# Shaping a nanobody against UmoC

The nanobody covers a mostly helical surface of UmoC, where hydrophobic side chains sit among serines, threonines and charged groups, with loops alongside.

Target sequence: MKELLLTTLCLLSLPAIAMTEKAEQETANALVSGDYQQLRNVAYGMETGSFGHDHNPIAACALRRVILLVNSDKVDMTDFNNEAIACRKIEVTDNQQAWETAFTIAKSISATKKK

Starting nanobody: EVQLVESGGGLVQPGGSLRLSCAASGRTFLPLFEAWYRQAPGKGRELVAGIYINGDTEYADSVKGRFTISRDNAKNTLYLQMNSLRPEDTAVYYCVAEYLFSPSSGSNRGGLVAYWGQGTLVTVSS

Every structure and outcome here is computed, and none is measured in a laboratory. Each mutant is compared with its parent, the best design so far, and is set aside unless it improves on it. Mutated residues belong to the nanobody, and the partners they touch belong to UmoC.

## Mutant 1

What do R27V, N54Q and F101Y do, when Arg27 grazes Ala18 and Glu24, Asn54 in CDR2 hydrogen-bonds to Ser108 and Thr112, and Phe101 rests against Met19, Thr27 and Met46?

Predicted binding is weaker, and no reliable pose emerges. Glutamine may be too long for asparagine's hydrogen bonds.

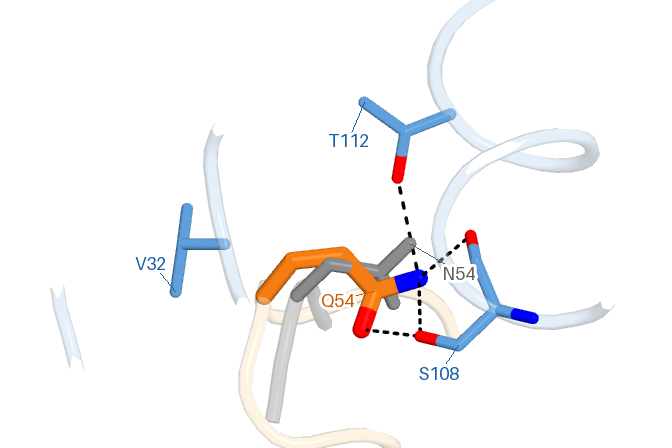
N54Q near Ser108 and Thr112, with the old side chain gray, the new one orange and target residues blue. Dashes in these pictures mark polar contacts in a single prediction; the text goes by what most predictions agree on, which may be fewer bonds.

## Mutant 2

Gly110 in CDR3 makes a backbone hydrogen bond to Gln97, while Arg27 and Leu30 in CDR1 offer little or no contact. How do R27I, L30I and G110W fare?

Predicted affinity falls, leaving the pose uncertain. Tryptophan could crowd the backbone's close approach.

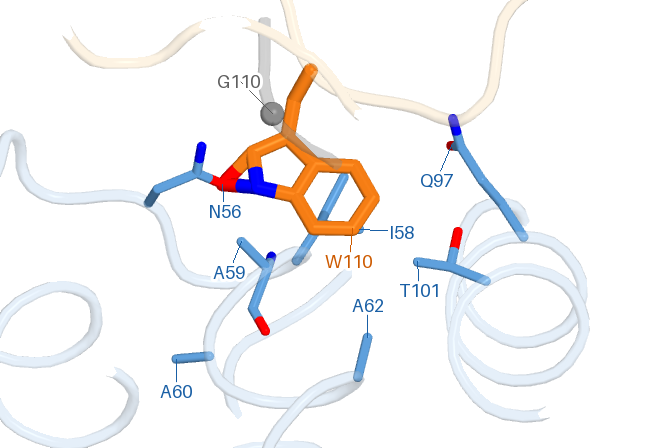
G110W near UmoC's Ile58, Ala59 and Gln97.

## Mutant 3

What follows Y52S, F101L and G110L, given that Tyr52 leans on Ser108, Phe101 meets two methionines and Gly110 bonds to Gln97?

Binding is predicted to be weaker. No dependable structure results, but lost aromatic surface and added bulk at glycine are plausible causes.

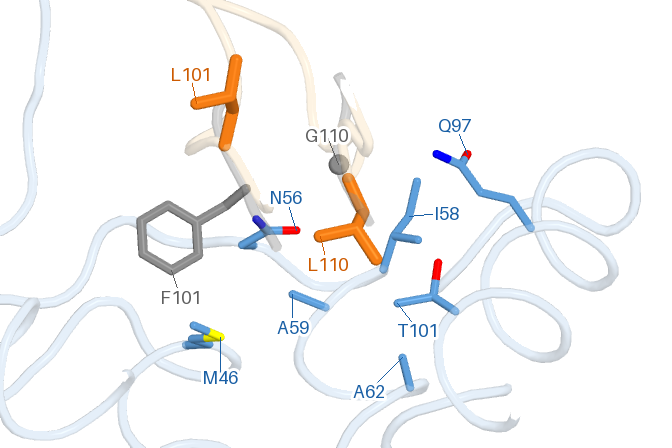
G110L and F101L near UmoC's Met46 and Gln97.

## Mutant 4

In CDR2, Ile53 contacts Ala28 and Val32, and Asp56 forms a salt bridge with Lys115. With CDR3's Asn108 lacking a steady partner, what do I53Y, D56T and N108Y bring?

Predicted affinity falls, and placement becomes unclear. Tyrosine may overfill isoleucine's small hydrophobic patch.

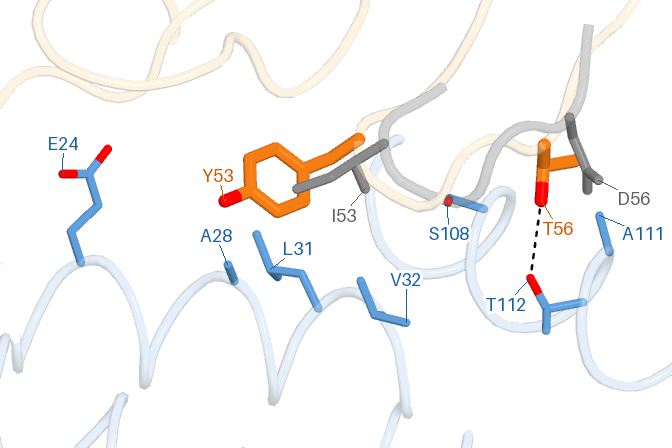
I53Y and D56T near UmoC's Ala28, Val32 and Thr112.

## Mutant 5

Phe29 in CDR1 lies against Glu24, and Pro103 in CDR3 has no lasting contact. What happens with F29K and P103D?

Predicted binding is about the same, so the parent stays. Lys29 still touches Glu24, perhaps substituting its long chain for the ring, and Asp103 finds no steady partner.

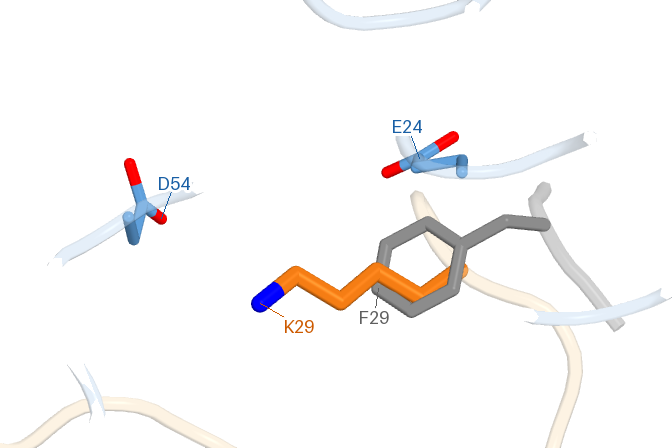
F29K near UmoC's Glu24 and Asp54.

## Mutant 6

Asn54 bonds to the backbone of Ser108, while Gly111 and Leu112 in CDR3 skim Gln97 and Thr101. Where do N54D, G111A and L112R lead?

They give weaker predicted binding and an unresolved pose. One possible reason is that aspartate's side chain cannot donate a hydrogen bond.

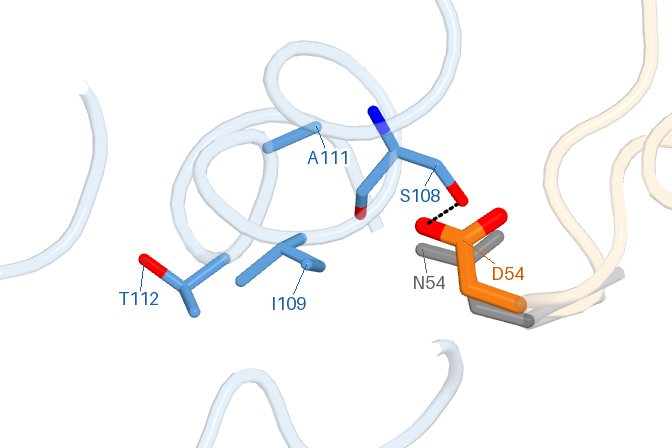
N54D near UmoC's Ser108 and Thr112.

## Mutant 7

Asp56 pairs with Lys115, whereas Phe33 in CDR1 and Glu58 in CDR2 lack stable contacts. What comes of F33Y, D56G and E58N?

Predicted affinity rises, and this becomes the parent. None of the new residues holds a contact, but Tyr52 gains Lys107 and Leu112 gains Thr104. The loops may settle better, though the contacts single out no mutation.

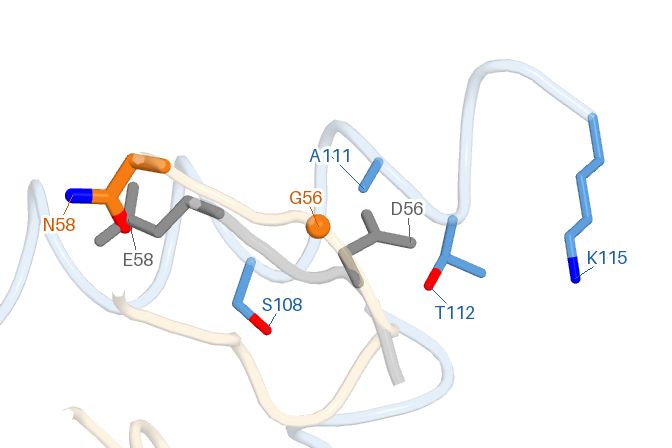
D56G and E58N near UmoC's Ala111 and Lys115.

## Mutant 8

Tyr52 now covers Lys107 and Ser108, Asn54 nestles against Val32 while keeping its hydrogen bonds, and Gly110 holds Gln97. What about Y52G, N54L and G110A?

Predicted binding is far weaker, with no trustworthy pose. CDR2 probably suffers from losing a ring and an amide together.

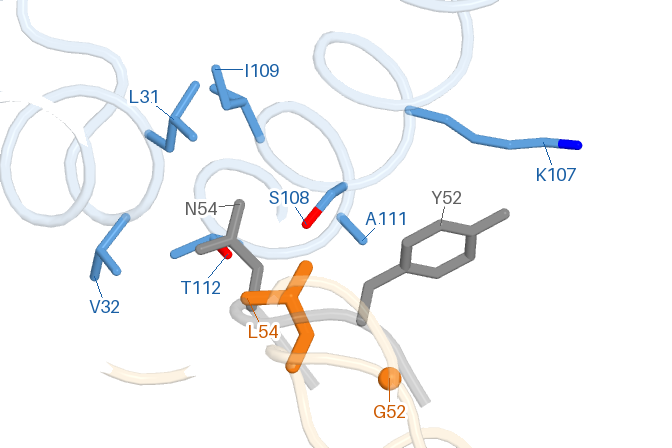
N54L and Y52G near UmoC's Lys107, Ser108 and Thr112.

## Mutant 9

How does the nanobody respond to Y52T, N54D and G111S, which alter both CDR2 partners of UmoC's Ser108 and a glycine brushing Ala59?

Predicted affinity falls sharply, and the pose is doubtful. Polarity alone may not replace tyrosine's breadth or asparagine's bonding pattern.

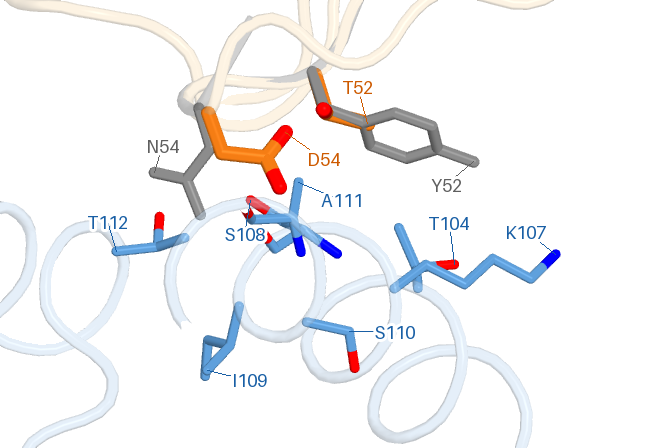
N54D and Y52T, overlaid on the parent's pose, near UmoC's Lys107, Ser108 and Thr112.

## Mutant 10

In this parent Arg27 forms a salt bridge with Glu24, Asn54 bonds to Ser108 and Thr112, and Gly111 grazes Ala59. What results from R27L, N54I and G111A?

Much weaker binding is predicted, without a clear placement. The new hydrophobic side chains cannot make those polar links, which likely contributes.

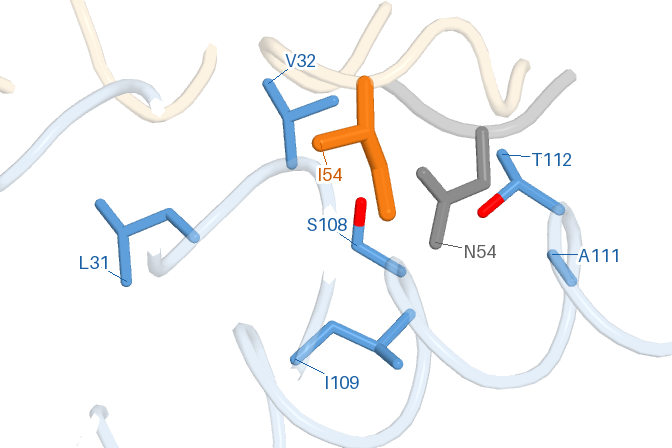
N54I near UmoC's Val32, Ser108 and Thr112.

## Mutant 11

Along CDR3, Leu100 sits among Leu31, Met46, Ala59 and Leu63, Arg109 pairs with Asp94, and Leu112 meets Thr101 and Thr104. How do L100R, R109H and L112R play out?

Predicted affinity falls steeply. The pose is unreliable, but placing a charge in Leu100's hydrophobic surroundings is probably costly.

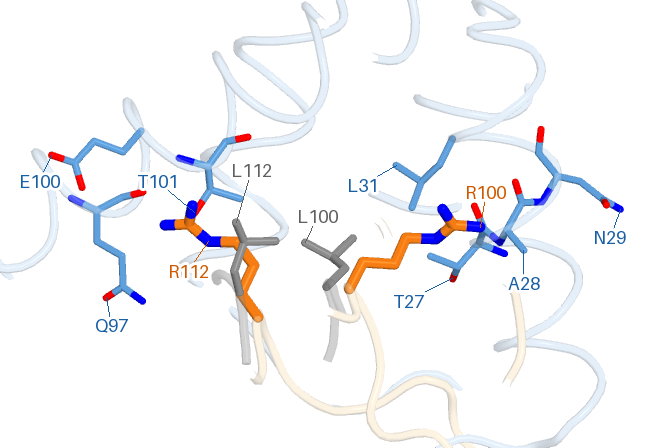
L100R and L112R, overlaid on the parent's pose, near UmoC's Leu31 and Thr101.

## Mutant 12

Leu32 in CDR1 contacts Thr104 and Ile105, Asn54 holds Ser108 and Thr112, and Leu100 occupies its hydrophobic patch. What do L32F, N54G and L100G yield?

Predicted binding is weaker, with no settled structure. The glycines remove contacting side chains, and phenylalanine may fit leucine's space poorly.

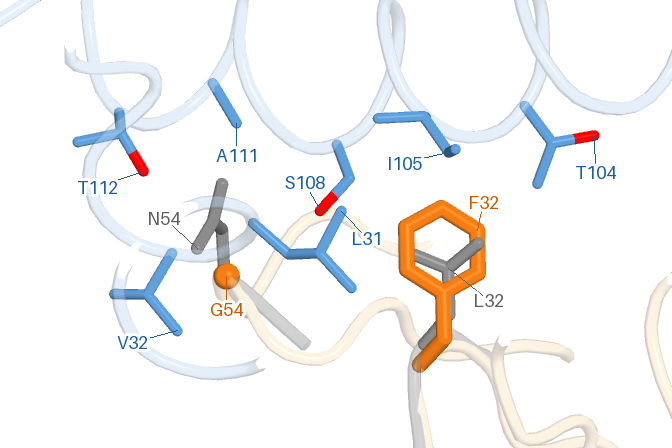
N54G and L32F, overlaid on the parent's pose, near UmoC's Ile105 and Ser108.

## Mutant 13

What happens when R109Y and L112S replace the arginine paired with Asp94 and the leucine resting on Thr101 and Thr104?

Predicted binding is far stronger, and both mutations carry forward. Tyr109 only brushes Gln97, but Ser112 hydrogen-bonds to Thr101 and makes backbone bonds with Gln97 and Thr101. The pose shifts: Phe29 gains Met19 and Thr27, and Leu30 gains Thr27, while Ile53 leaves Val32 and Leu100 leaves Leu31 and Met46. The small serine plausibly lets CDR3 approach the helix, though neither mutation is tested alone.

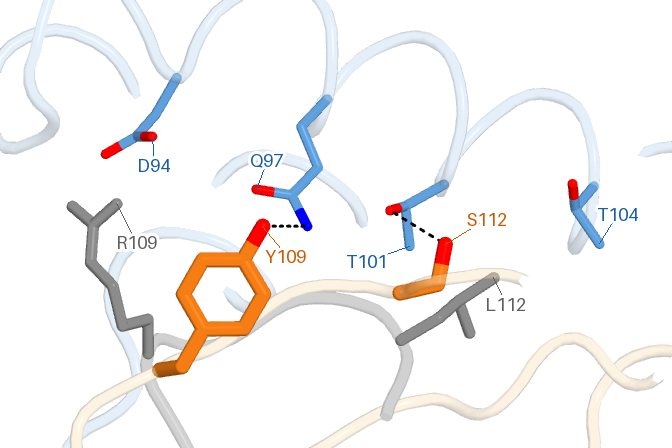
L112S and R109Y near UmoC's Asp94, Gln97 and Thr101.

## Mutant 14

Phe29 now spans Met19, Glu24 and Thr27, and Val113 in CDR3 grazes Gln97. What is the effect of F29Y and V113T?

Predicted affinity falls greatly. In a shifted pose, Tyr29 keeps only Glu24, Thr113 has no steady partner, Leu30 loses Thr27 and Ala28, and Glu98 stops packing against Thr104. The ring's added hydroxyl may displace CDR1.

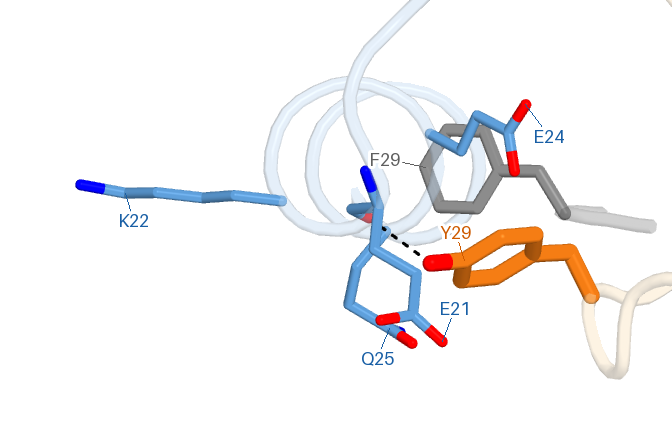
F29Y near UmoC's Glu24 and Gln25, with the parent overlaid on the mutant's pose.

## Mutant 15

With Phe29 on that same patch, Tyr52 against Lys107, Ser108 and Ala111, and Thr57 unengaged, how do F29K, Y52T and T57E perform?

Binding is predicted to be far weaker, and the pose is unclear. Lys29 is tolerated in mutant 5, so phenylalanine may matter more in this parent, or the CDR2 mutations may be responsible.

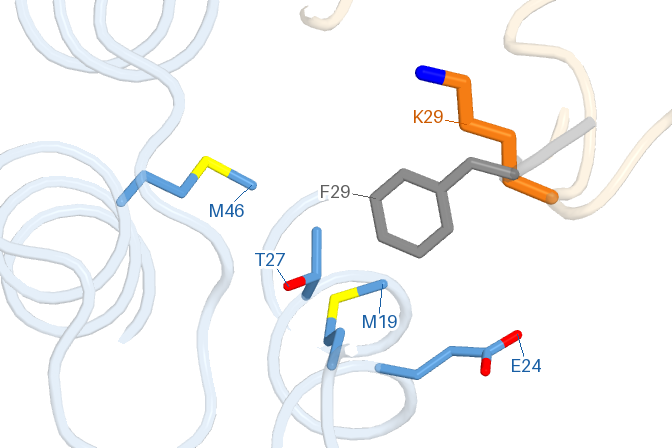
F29K, overlaid on the parent's pose, near UmoC's Met19, Glu24 and Thr27.

## Mutant 16

In CDR1, Phe29 reaches Met19, Leu30 covers Thr27 and Ala28, and Leu32 meets Thr104 and Ile105. What follows F29Q, L30M and L32S?

Predicted affinity falls markedly, with no convincing pose. Two polar replacements probably erode this loop's hydrophobic face.

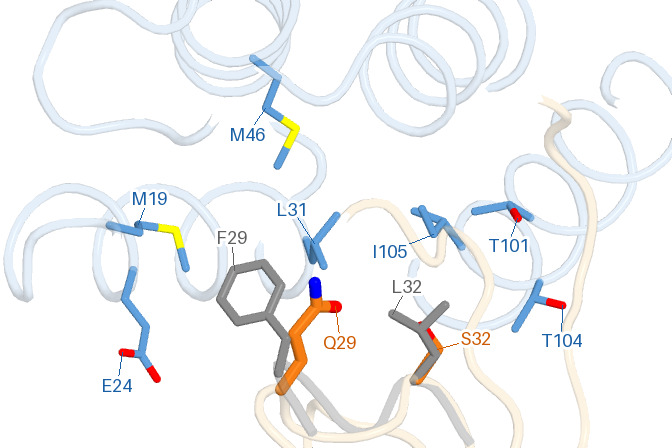
F29Q and L32S, overlaid on the parent's pose, near UmoC's Met19 and Ile105.

## Mutant 17

Tyr33 lightly touches Thr104, Phe101 makes a backbone hydrogen bond to Asn56, and Tyr109 brushes Gln97. Where do Y33F, F101R and Y109R take the design?

Predicted binding is stronger, making this the parent. Phe33 and Arg101 keep their predecessors' contacts, while Arg109 restores the salt bridge with Asp94. That charge pair is a likely contributor, although its effect is not isolated.

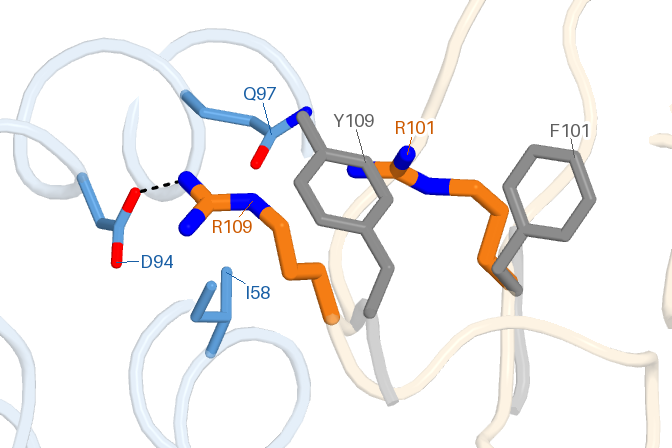
Y109R and F101R near UmoC's Ile58, Asp94 and Gln97.

## Mutant 18

Leu32 rests on Thr104 and Ile105, and Arg101's backbone bonds to Asn56. What do L32R and R101Y do?

Predicted affinity falls a long way, and placement is uncertain. A long, charged arginine probably suits leucine's site badly, though Tyr101 may contribute.

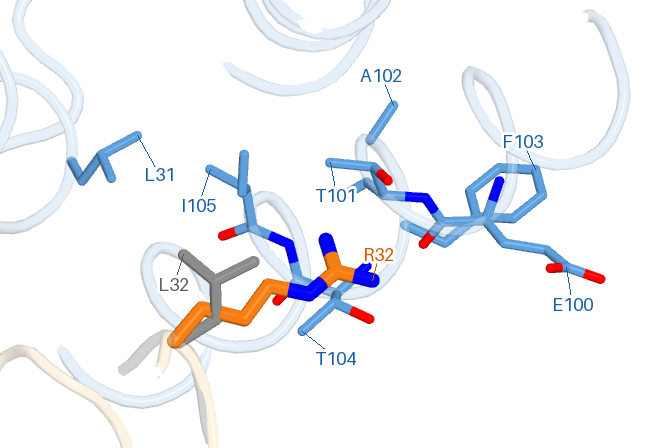
L32R, overlaid on the parent's pose, near UmoC's Thr104 and Ile105.

## What UmoC wants from a binder

Mutant 17 is the best design, with far stronger predicted binding than the start. It carries D56G, E58N, F101R and L112S.

Final sequence: EVQLVESGGGLVQPGGSLRLSCAASGRTFLPLFEAWYRQAPGKGRELVAGIYINGGTNYADSVKGRFTISRDNAKNTLYLQMNSLRPEDTAVYYCVAEYLRSPSSGSNRGGSVAYWGQGTLVTVSS

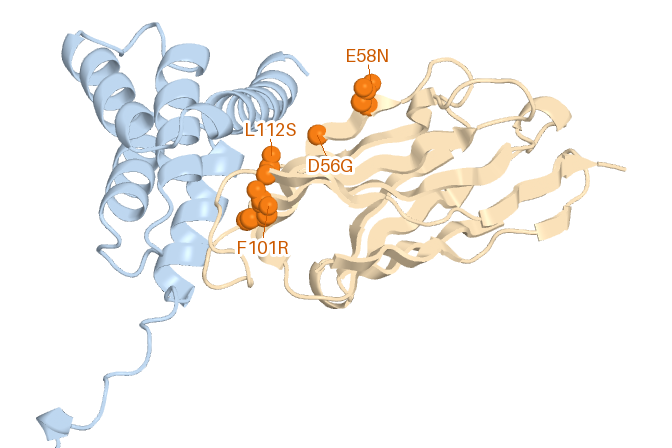
The final complex, with UmoC pale blue, the nanobody pale orange and side chains that differ from the start as orange spheres.

Because the mutations come in groups, preferences at single positions are inferences. In CDR1, the predictions favor hydrophobic packing: Phe29 on Met19, Glu24 and Thr27, Leu30 on Thr27 and Ala28, and Leu32 on Thr104 and Ile105. In CDR2, they favor aromatic Tyr52 along Lys107, Ser108 and Ala111, aliphatic Ile53 against Leu31, and the short amide of Asn54 bonding to Ser108 and Thr112. The salt bridge to UmoC's Lys115 appears dispensable.

The favored CDR3 is more polar. Ser112 bonds to Gln97 and Thr101, Arg109 pairs with Asp94, and Glu98 bonds to Thr104, while nanobody residues 101 to 104 engage UmoC's loops at Met19, Asp54 and Asn56.

On the nanobody, the predictions argue against replacing Asn54 or Leu32, shrinking Tyr52, enlarging Gly110 or Gly111, and adding polarity at position 29 once its ring reaches UmoC's Met19 and Thr27.